Biochemist: The target is DNA polymerase V subunit UmuD: MGFHIPASDYAVERLSLDSRLIPRPTSTYIMQSAETIWRVGIMKDAMLVVDSAATPVDGSIVVCQLNDELRLKRLRFSPVRCIEDLNYPDRHQMLTSETLIMGVVTYIINDARSAELDDCPVI

The starting nanobody is: EVQVVESGGGLVQPGGSLRLSCAASGFTSPVGILLIGWYRQAPGNQHERVAIIYKEGNTNYPDSVKGRFTISRDNAKNTGYLQMNSLKSEDTAVYYCATKIPDSNGWLTKYWGQGTQVTVSS

Structure prediction before any mutation:
Amino acid sequence: MGFHIPASDYAVERLSLDSRLIPRPTSTYIMQSAETIWRVGIMKDAMLVVDSAATPVDGSIVVCQLNDELRLKRLRFSPVRCIEDLNYPDRHQMLTSETLIMGVVTYIINDARSAELDDCPVI
Amino acid sequence: EVQVVESGGGLVQPGGSLRLSCAASGFTSPVGILLIGWYRQAPGNQHERVAIIYKEGNTNYPDSVKGRFTISRDNAKNTGYLQMNSLKSEDTAVYYCATKIPDSNGWLTKYWGQGTQVTVSS
Repeated sequence: MGFHIPASDYAVERLSLDSRLIPRPTSTYIMQSAETIWRVGIMKDAMLVVDSAATPVDGSIVVCQLNDELRLKRLRFSPVRCIEDLNYPDRHQMLTSETLIMGVVTYIINDARSAELDDCPVI
Repeated sequence: EVQVVESGGGLVQPGGSLRLSCAASGFTSPVGILLIGWYRQAPGNQHERVAIIYKEGNTNYPDSVKGRFTISRDNAKNTGYLQMNSLKSEDTAVYYCATKIPDSNGWLTKYWGQGTQVTVSS
């Protein structure tokens, strides 16, 4: 008796990541990481899903407008409100009225094939 | 296509006032305009940020214009405004509006206007 794969085992509907990853599409946007941040598992060119309406908690990765650039930082509330460098947590800045938090990073999507070598034959 | 159009520039005497407008259109993102910023450039100088306003209304100003310039926005009209009071000759520049708006694929994208001239002279 050979293998038979019943049609009922196949998904009839297309798998959609939007419904799984983006509960608030009216406040969610996408950014690309310009660099690798090893300590938090962000690869260069990673897709960052950012929710501008999400309430940050202690330890949230947030997008900040700093010095006319968008930067990723870790938000802390205790013992004081600050933003930490993601690679060097001992480096931090106090939150001020001039610190603009543009949203919470909710998902980091790395391209698992970005490190593969094109046209690198194995002999 | 997303368009950003500035208006309201002109010639004004020192101590005078101008109100700049920045209208954004042609975008489809339900997120809308996350950020509206005003920048200026005098001949031979780099761009200087003069005001930023967030979707939620938070603002930021450099010391050079703090207390004289006020940024505001009307989200229903997709329009930002820069009220410039107590103008000085040093404020003479081309003023540019920049916006950050997700594109049709969700990517946060920066769109610049063409600029509007502000001249402060007696």

Structural biologist: All structures and changes in binding here are predictions, not measurements.

Biochemist: Numbering sequentially along each chain, the first round changes binder leucine 35 to glutamine. This CDR1 leucine only grazes target Met102. Is the variant predicted to bind less well than the starting design, our reference?

Structural biologist: Yes, weaker binding is predicted. The variant has no reliable modelled position on UmuD, so I can only infer that a polar amide is unwelcome beside that methionine.

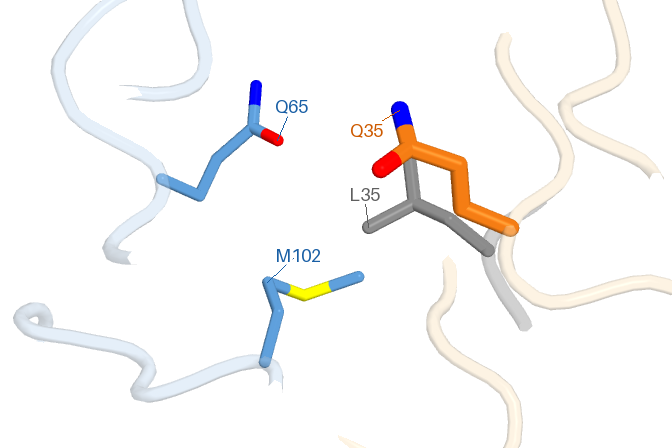
Leucine 35 to glutamine near target Gln65 and Met102, with the old side chain gray, the new one orange and target residues blue. Throughout, dashed lines are the polar contacts of just the one model drawn; the discussion ignores those that don't recur across predictions.

Biochemist: In CDR2, Asn58 rests against target Leu100. In which direction does asparagine 58 to serine push binding?

Structural biologist: Downward, by prediction, so asparagine stays. Serine hardly reaches Leu100, suggesting that the shorter side chain gives up useful packing.

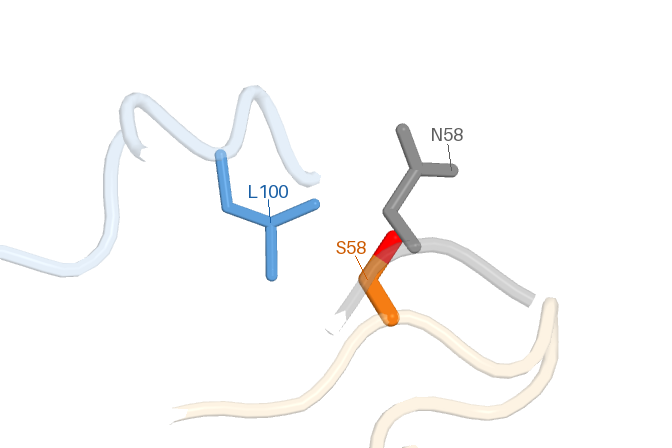
Asparagine 58 to serine, with target Leu100.

Biochemist: CDR1's Leu34 lies against target Tyr29. Is leucine 34 to asparagine an improvement over the reference?

Structural biologist: No, it's a large predicted step backward. No dependable arrangement of the complex emerges, but the aromatic ring probably favors a hydrophobic partner over a similarly sized polar one.

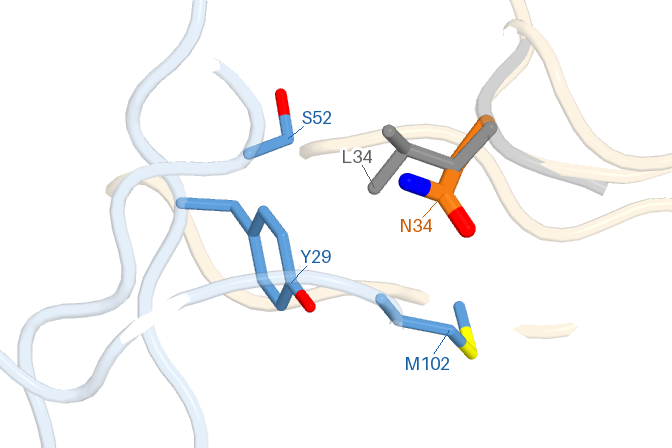
Leucine 34 to asparagine, overlaid on the earlier design's pose, with target Tyr29, Ser52 and Met102.

Biochemist: Next come tyrosine 54 to phenylalanine in CDR2 and glycine 106 to isoleucine in CDR3. Tyr54 contacts target Leu100 and Met102, hydrogen bonding to the latter's backbone, while Gly106 shares a backbone hydrogen bond with target Ile30. Should I expect a boost?

Structural biologist: No, expect a steep decline. The new contacts are uncertain. Removing the hydroxyl could cost a hydrogen bond, and a branched side chain could crowd the paired backbones, but this round cannot separate the two.

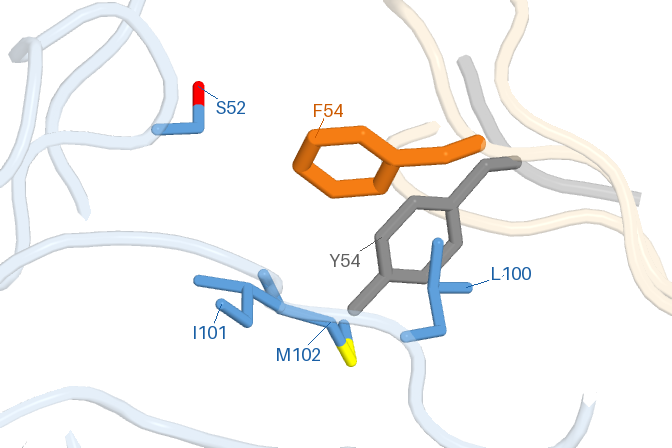
Tyrosine 54 to phenylalanine, with target Leu100, Ile101 and Met102.

Biochemist: CDR2's Asn60 hydrogen bonds to the backbone of target Glu98. Is asparagine 60 to serine harmful or helpful?

Structural biologist: Neither; it's predicted to be roughly neutral, and the reference stands. Serine just brushes target Glu98 and Leu100, and binder Tyr54 loses its packing against that leucine. The asparagine's hydrogen bond appears dispensable.

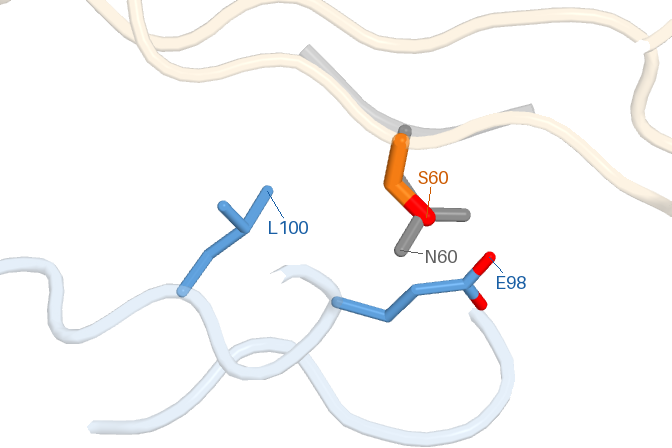
Asparagine 60 to serine, with target Glu98 and Leu100.

Biochemist: Ser104 in CDR3 makes no consistent contact with UmuD. Is binding lost with serine 104 to glutamate?

Structural biologist: No, predicted binding is preserved, though the substitution isn't kept. Glutamate finds no regular partner either, which may be why its charge is tolerated. Elsewhere, binder Ile52 meets target Leu100 and binder Lys55 hydrogen bonds to target Ser52, without evident benefit.

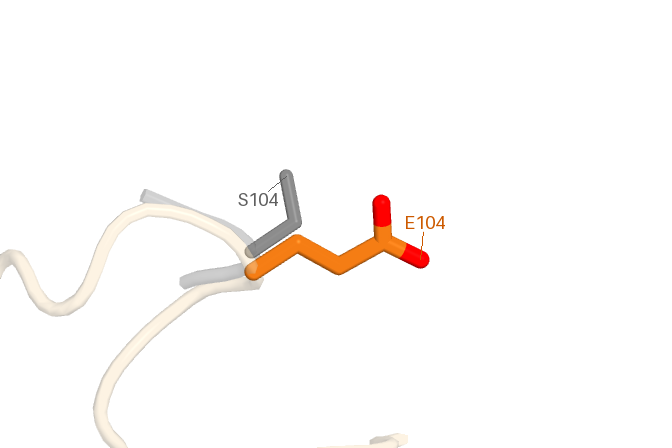
Serine 104 to glutamate, with no target residue near enough to draw.

Biochemist: Now take valine 31 to alanine with isoleucine 52 to threonine. CDR1's Val31 sits against target Thr26 and Ser27, and CDR2's Ile52 against target Gln65. Is this variant expected to bind less well than the reference?

Structural biologist: Yes, much weaker binding is predicted, and the variant cannot be placed with confidence. Both substitutions remove hydrophobic surface, plausibly loosening the fit, but either could account for most of the loss.

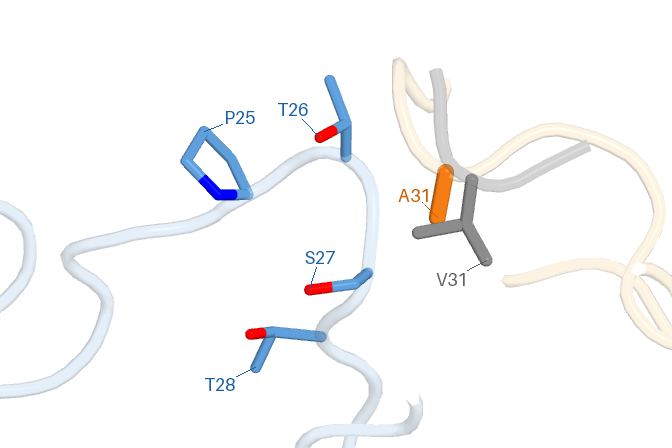
Valine 31 to alanine, with target Pro25, Thr26, Ser27 and Thr28.

Biochemist: Back to binder Asn60, with its bond to target Glu98's backbone. Which way does asparagine 60 to arginine push binding?

Structural biologist: Downward, in the prediction, with no trustworthy geometry to inspect. Since serine is tolerated, arginine's bulk may be the trouble. A nearby glutamate doesn't guarantee that a positive charge helps.

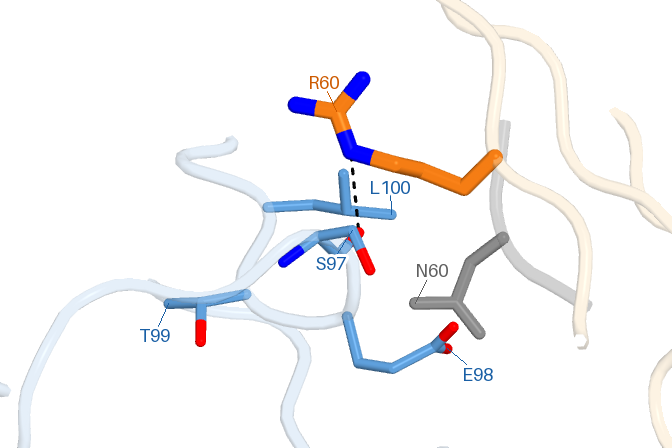
Asparagine 60 to arginine, with target Ser97, Glu98, Thr99 and Leu100.

Biochemist: This round pairs glutamate 56 to arginine with lysine 100 to arginine. CDR2's Glu56 has no stable target contact, while CDR3's Lys100 hydrogen bonds to target Gln65. Is the variant an improvement?

Structural biologist: Yes, a predicted improvement, and it becomes the reference. Arg100 retains the Gln65 bond, adds one to target Asp68's backbone and lies against target Leu70. Arg56 skims target Ser52 and Ala53.

In the binder's framework, Tyr39 now touches and hydrogen bonds to Asp68, while Arg49 loses its packing and salt bridge there. Binder Ile52 also leaves Gln65. Arg100's broad guanidinium group may help by bridging several partners, but neither substitution is tested alone.

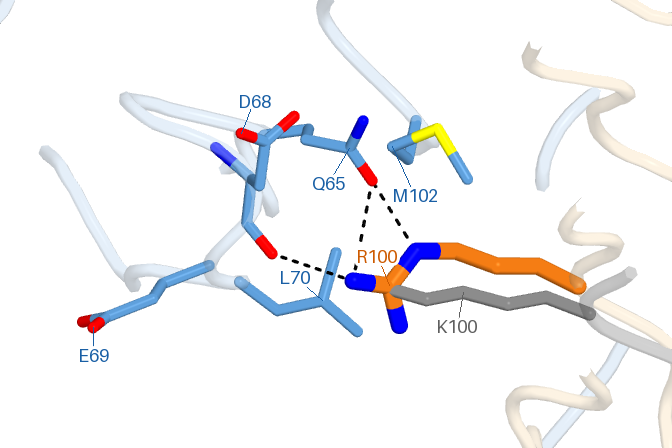
Lysine 100 to arginine, with target Gln65, Asp68 and Leu70.

Biochemist: Binder Tyr54 still contacts target Leu100 and Met102 and bonds to the methionine's backbone. Should I expect tyrosine 54 to asparagine to boost binding?

Structural biologist: Yes, a boost is predicted, making this the new reference. Asn54 hydrogen bonds to target Ile101's backbone. Binder Leu35 also settles against target Gln65, and binder Arg56 bonds to target Ala54's backbone. The compact amide may let its neighbors approach more closely, outweighing the ring's lost packing.

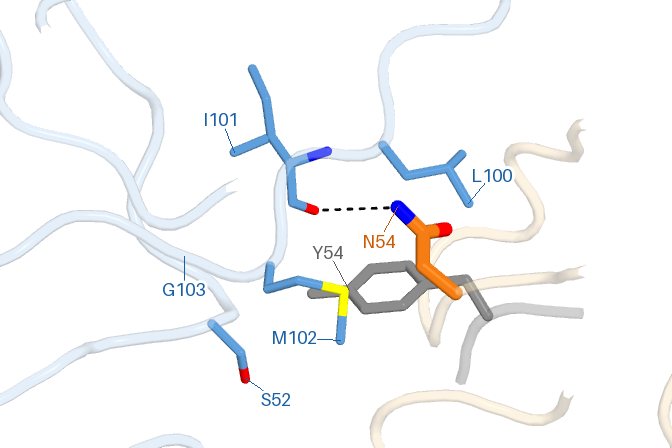
Tyrosine 54 to asparagine, with target Leu100, Ile101 and Met102.

Biochemist: CDR3's Asn105 has only glancing contact with target Ile30. Does asparagine 105 to tyrosine harm or help the complex?

Structural biologist: Neither; the computed effect is about neutral, so Asn105 stays. Tyrosine makes the same marginal contact, so its ring apparently finds little to bury itself against.

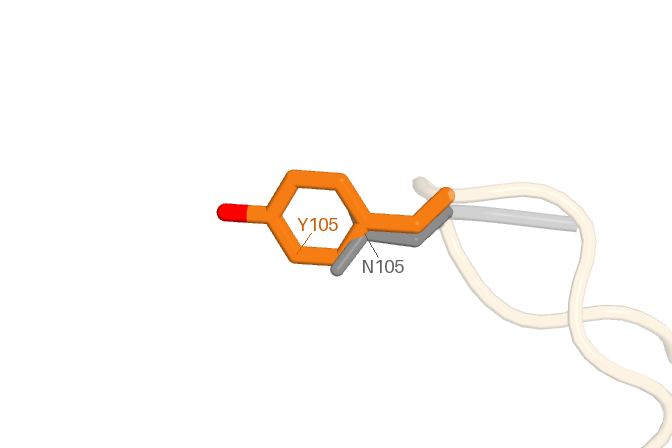
Asparagine 105 to tyrosine, with no target residue within drawing range.

Biochemist: Thr59 in CDR2 lightly touches target Ser97, Glu98 and Leu100. Is binding lost with threonine 59 to serine?

Structural biologist: No, a gain is predicted, and Ser59 joins the reference. It makes the same light contacts, while binder Asn60 loses packing against target Leu100. These contacts don't explain the gain.

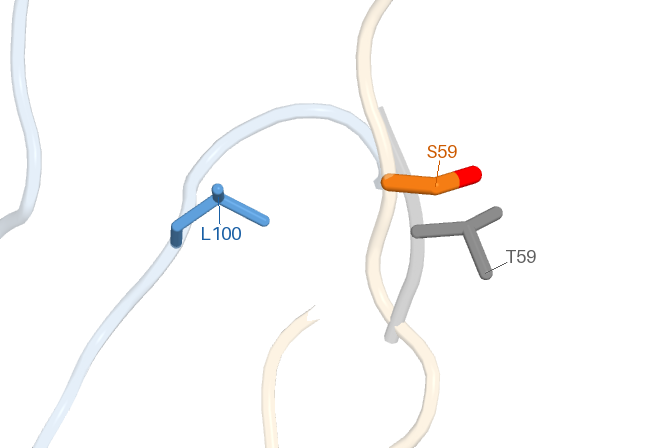
Threonine 59 to serine, with target Leu100.

Biochemist: Consider asparagine 54 to tyrosine with arginine 100 to lysine. Binder Asn54 bonds to target Ile101's backbone, and binder Arg100 engages target Gln65 and Leu70. Is the variant predicted to bind less well than the reference?

Structural biologist: Yes, far weaker binding is predicted, so the reference holds. Tyr54 contacts target Met102 but lacks the Ile101 bond, while Lys100 keeps the Gln65 bond but loses Leu70. Binder Asn58 gains packing against target Leu100. The earlier single substitution at 54 suggests that tyrosine bears some of the cost; lysine's share is unresolved.

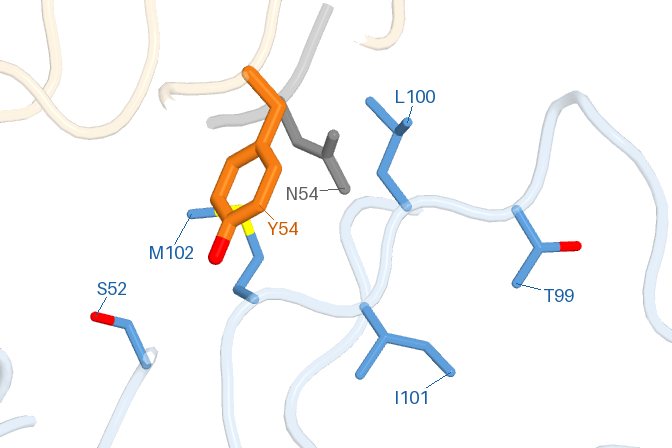
Asparagine 54 to tyrosine, with target Leu100, Ile101 and Met102.

Biochemist: In CDR1, Leu34 meets target Tyr29, and Leu35 meets target Gln65 and Met102. In which direction do leucine 34 to arginine and leucine 35 to tyrosine together push binding?

Structural biologist: Sharply downward, by prediction, and no convincing bound arrangement appears. Charge at 34 or bulk at 35 could disrupt the hydrophobic fit. That agrees with the earlier single substitutions, which favor leucine at both positions.

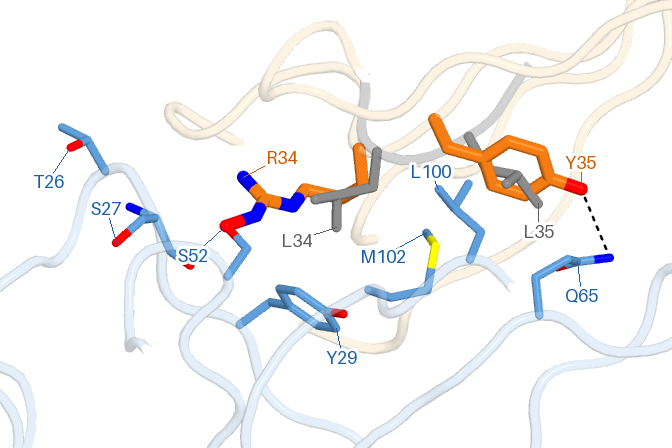
Leucine 34 to arginine and leucine 35 to tyrosine, with target Tyr29, Gln65 and Met102.

Biochemist: In the current reference, binder Arg56 hydrogen bonds to target Ser52's backbone. Is arginine 56 to tryptophan an improvement?

Structural biologist: No, it's predicted to be on par, and arginine remains. Tryptophan leans on target Ser52 and Met102, while binder Val31 gains a backbone hydrogen bond with target Thr26. These contacts may offset the lost bond, so positive charge seems unnecessary here.

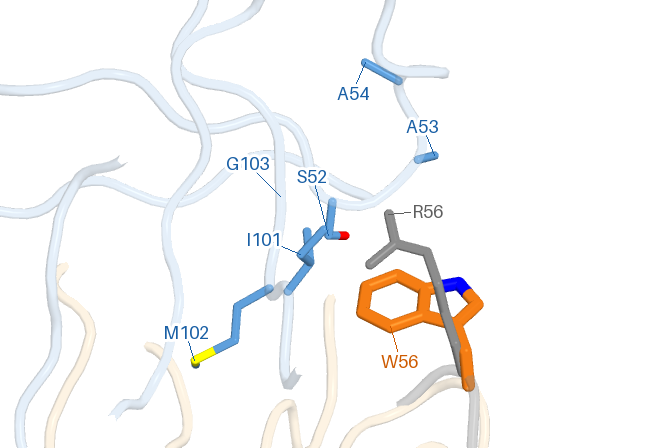
Arginine 56 to tryptophan, with target Ser52, Ala53, Ala54 and Met102.

Biochemist: Binder Gly106 pairs its backbone with that of target Ile30. Should I expect a boost from glycine 106 to glutamate?

Structural biologist: No, expect a large decline. The hydrogen bond survives, so the contacts offer no explanation. Perhaps the loop needs glycine's conformational freedom, or a carboxylate is costly so close to the target strand.

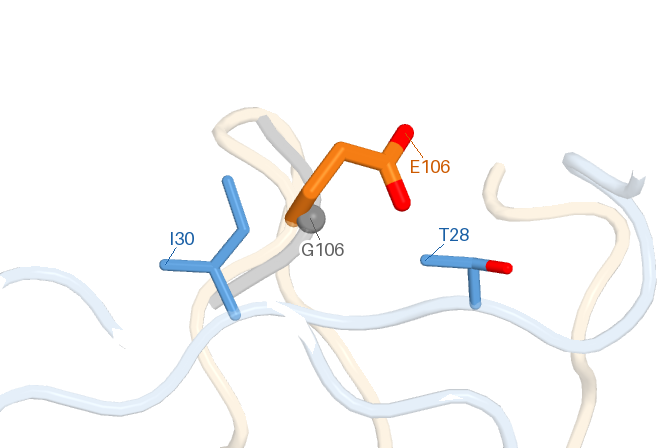
Glycine 106 to glutamate, with target Thr28 and Ile30.

Biochemist: What about asparagine 105 to serine with leucine 108 to isoleucine, both in CDR3? Asn105 grazes target Ile30, while Leu108 contacts target Tyr29 and shares a backbone hydrogen bond with Ile30. Is the pair harmful or helpful?

Structural biologist: Very harmful, according to the prediction, so neither is kept. Ser105 brushes target Gln32. Ile108 contacts target Tyr29, Met31, Leu70 and Met102 but loses the backbone bond. Binder Val31, Leu34 and Leu35 gain contacts with target Thr28, Met102 and Leu100, respectively, while binder Pro30 leaves target Thr26 and binder Asn60 leaves target Glu98.

Isoleucine branches nearer the backbone and may disturb strand pairing in a way that extra packing cannot repay, though Ser105 could contribute too.

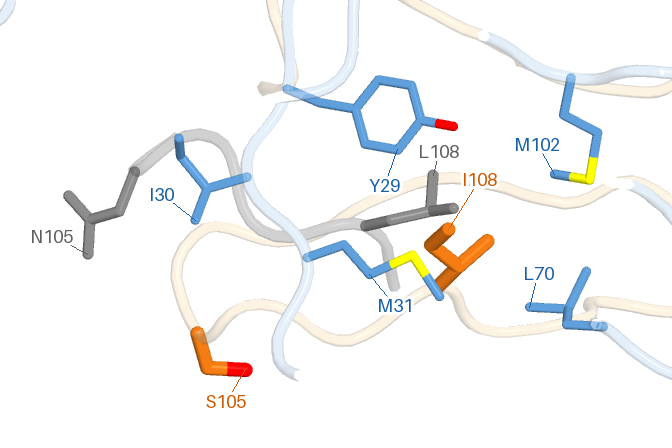
Leucine 108 to isoleucine and asparagine 105 to serine, with target Tyr29, Ile30, Met31, Leu70 and Met102.

Biochemist: Which design comes out best overall?

Structural biologist: The one carrying tyrosine 54 to asparagine, glutamate 56 to arginine, threonine 59 to serine and lysine 100 to arginine. Its predicted binding is far better than the start's, and its interface is confidently modelled.

Its sequence is: EVQVVESGGGLVQPGGSLRLSCAASGFTSPVGILLIGWYRQAPGNQHERVAIINKRGNSNYPDSVKGRFTISRDNAKNTGYLQMNSLKSEDTAVYYCATRIPDSNGWLTKYWGQGTQVTVSS

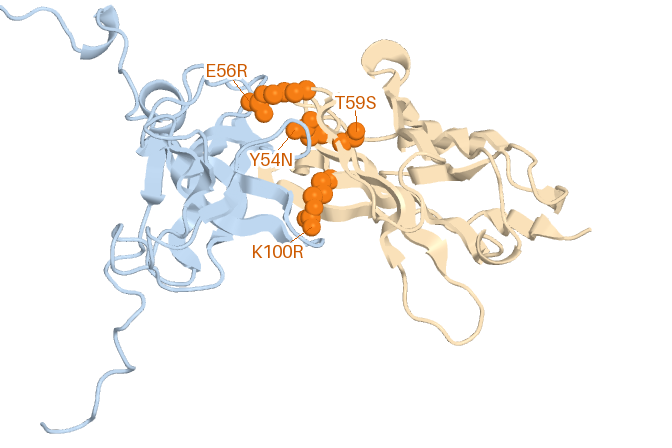
The whole final complex, with UmuD pale blue, the nanobody pale orange and side chains that differ from the start as orange spheres.

Biochemist: So what does UmuD want from a binder?

Structural biologist: The predictions favor a CDR3 that pairs with the target strand at Ile30 through the backbones of Gly106 and Leu108. Between them, binder Trp107 covers target Ile30, Met31, Gln32 and Met47, and farther away binder Lys66 forms a salt bridge with target Glu98, though neither binder residue is varied.

They also favor leucines at binder positions 34 and 35, against target Tyr29, Gln65 and Met102. CDR2 does best with a compact amide at 54 reaching the target backbone, asparagine at 58 and serine at 59. Binder Arg100 spans target Gln65 and Leu70, although its benefit is never isolated. Binder positions 56, 104 and 105 show some latitude.

They argue against polar replacements for the CDR1 leucines, arginine at 60 and replacing Gly106. From paired substitutions only, they also caution against trimming binder Val31 and Ile52 together, or trading the backbone bond at 108 for more side-chain contact.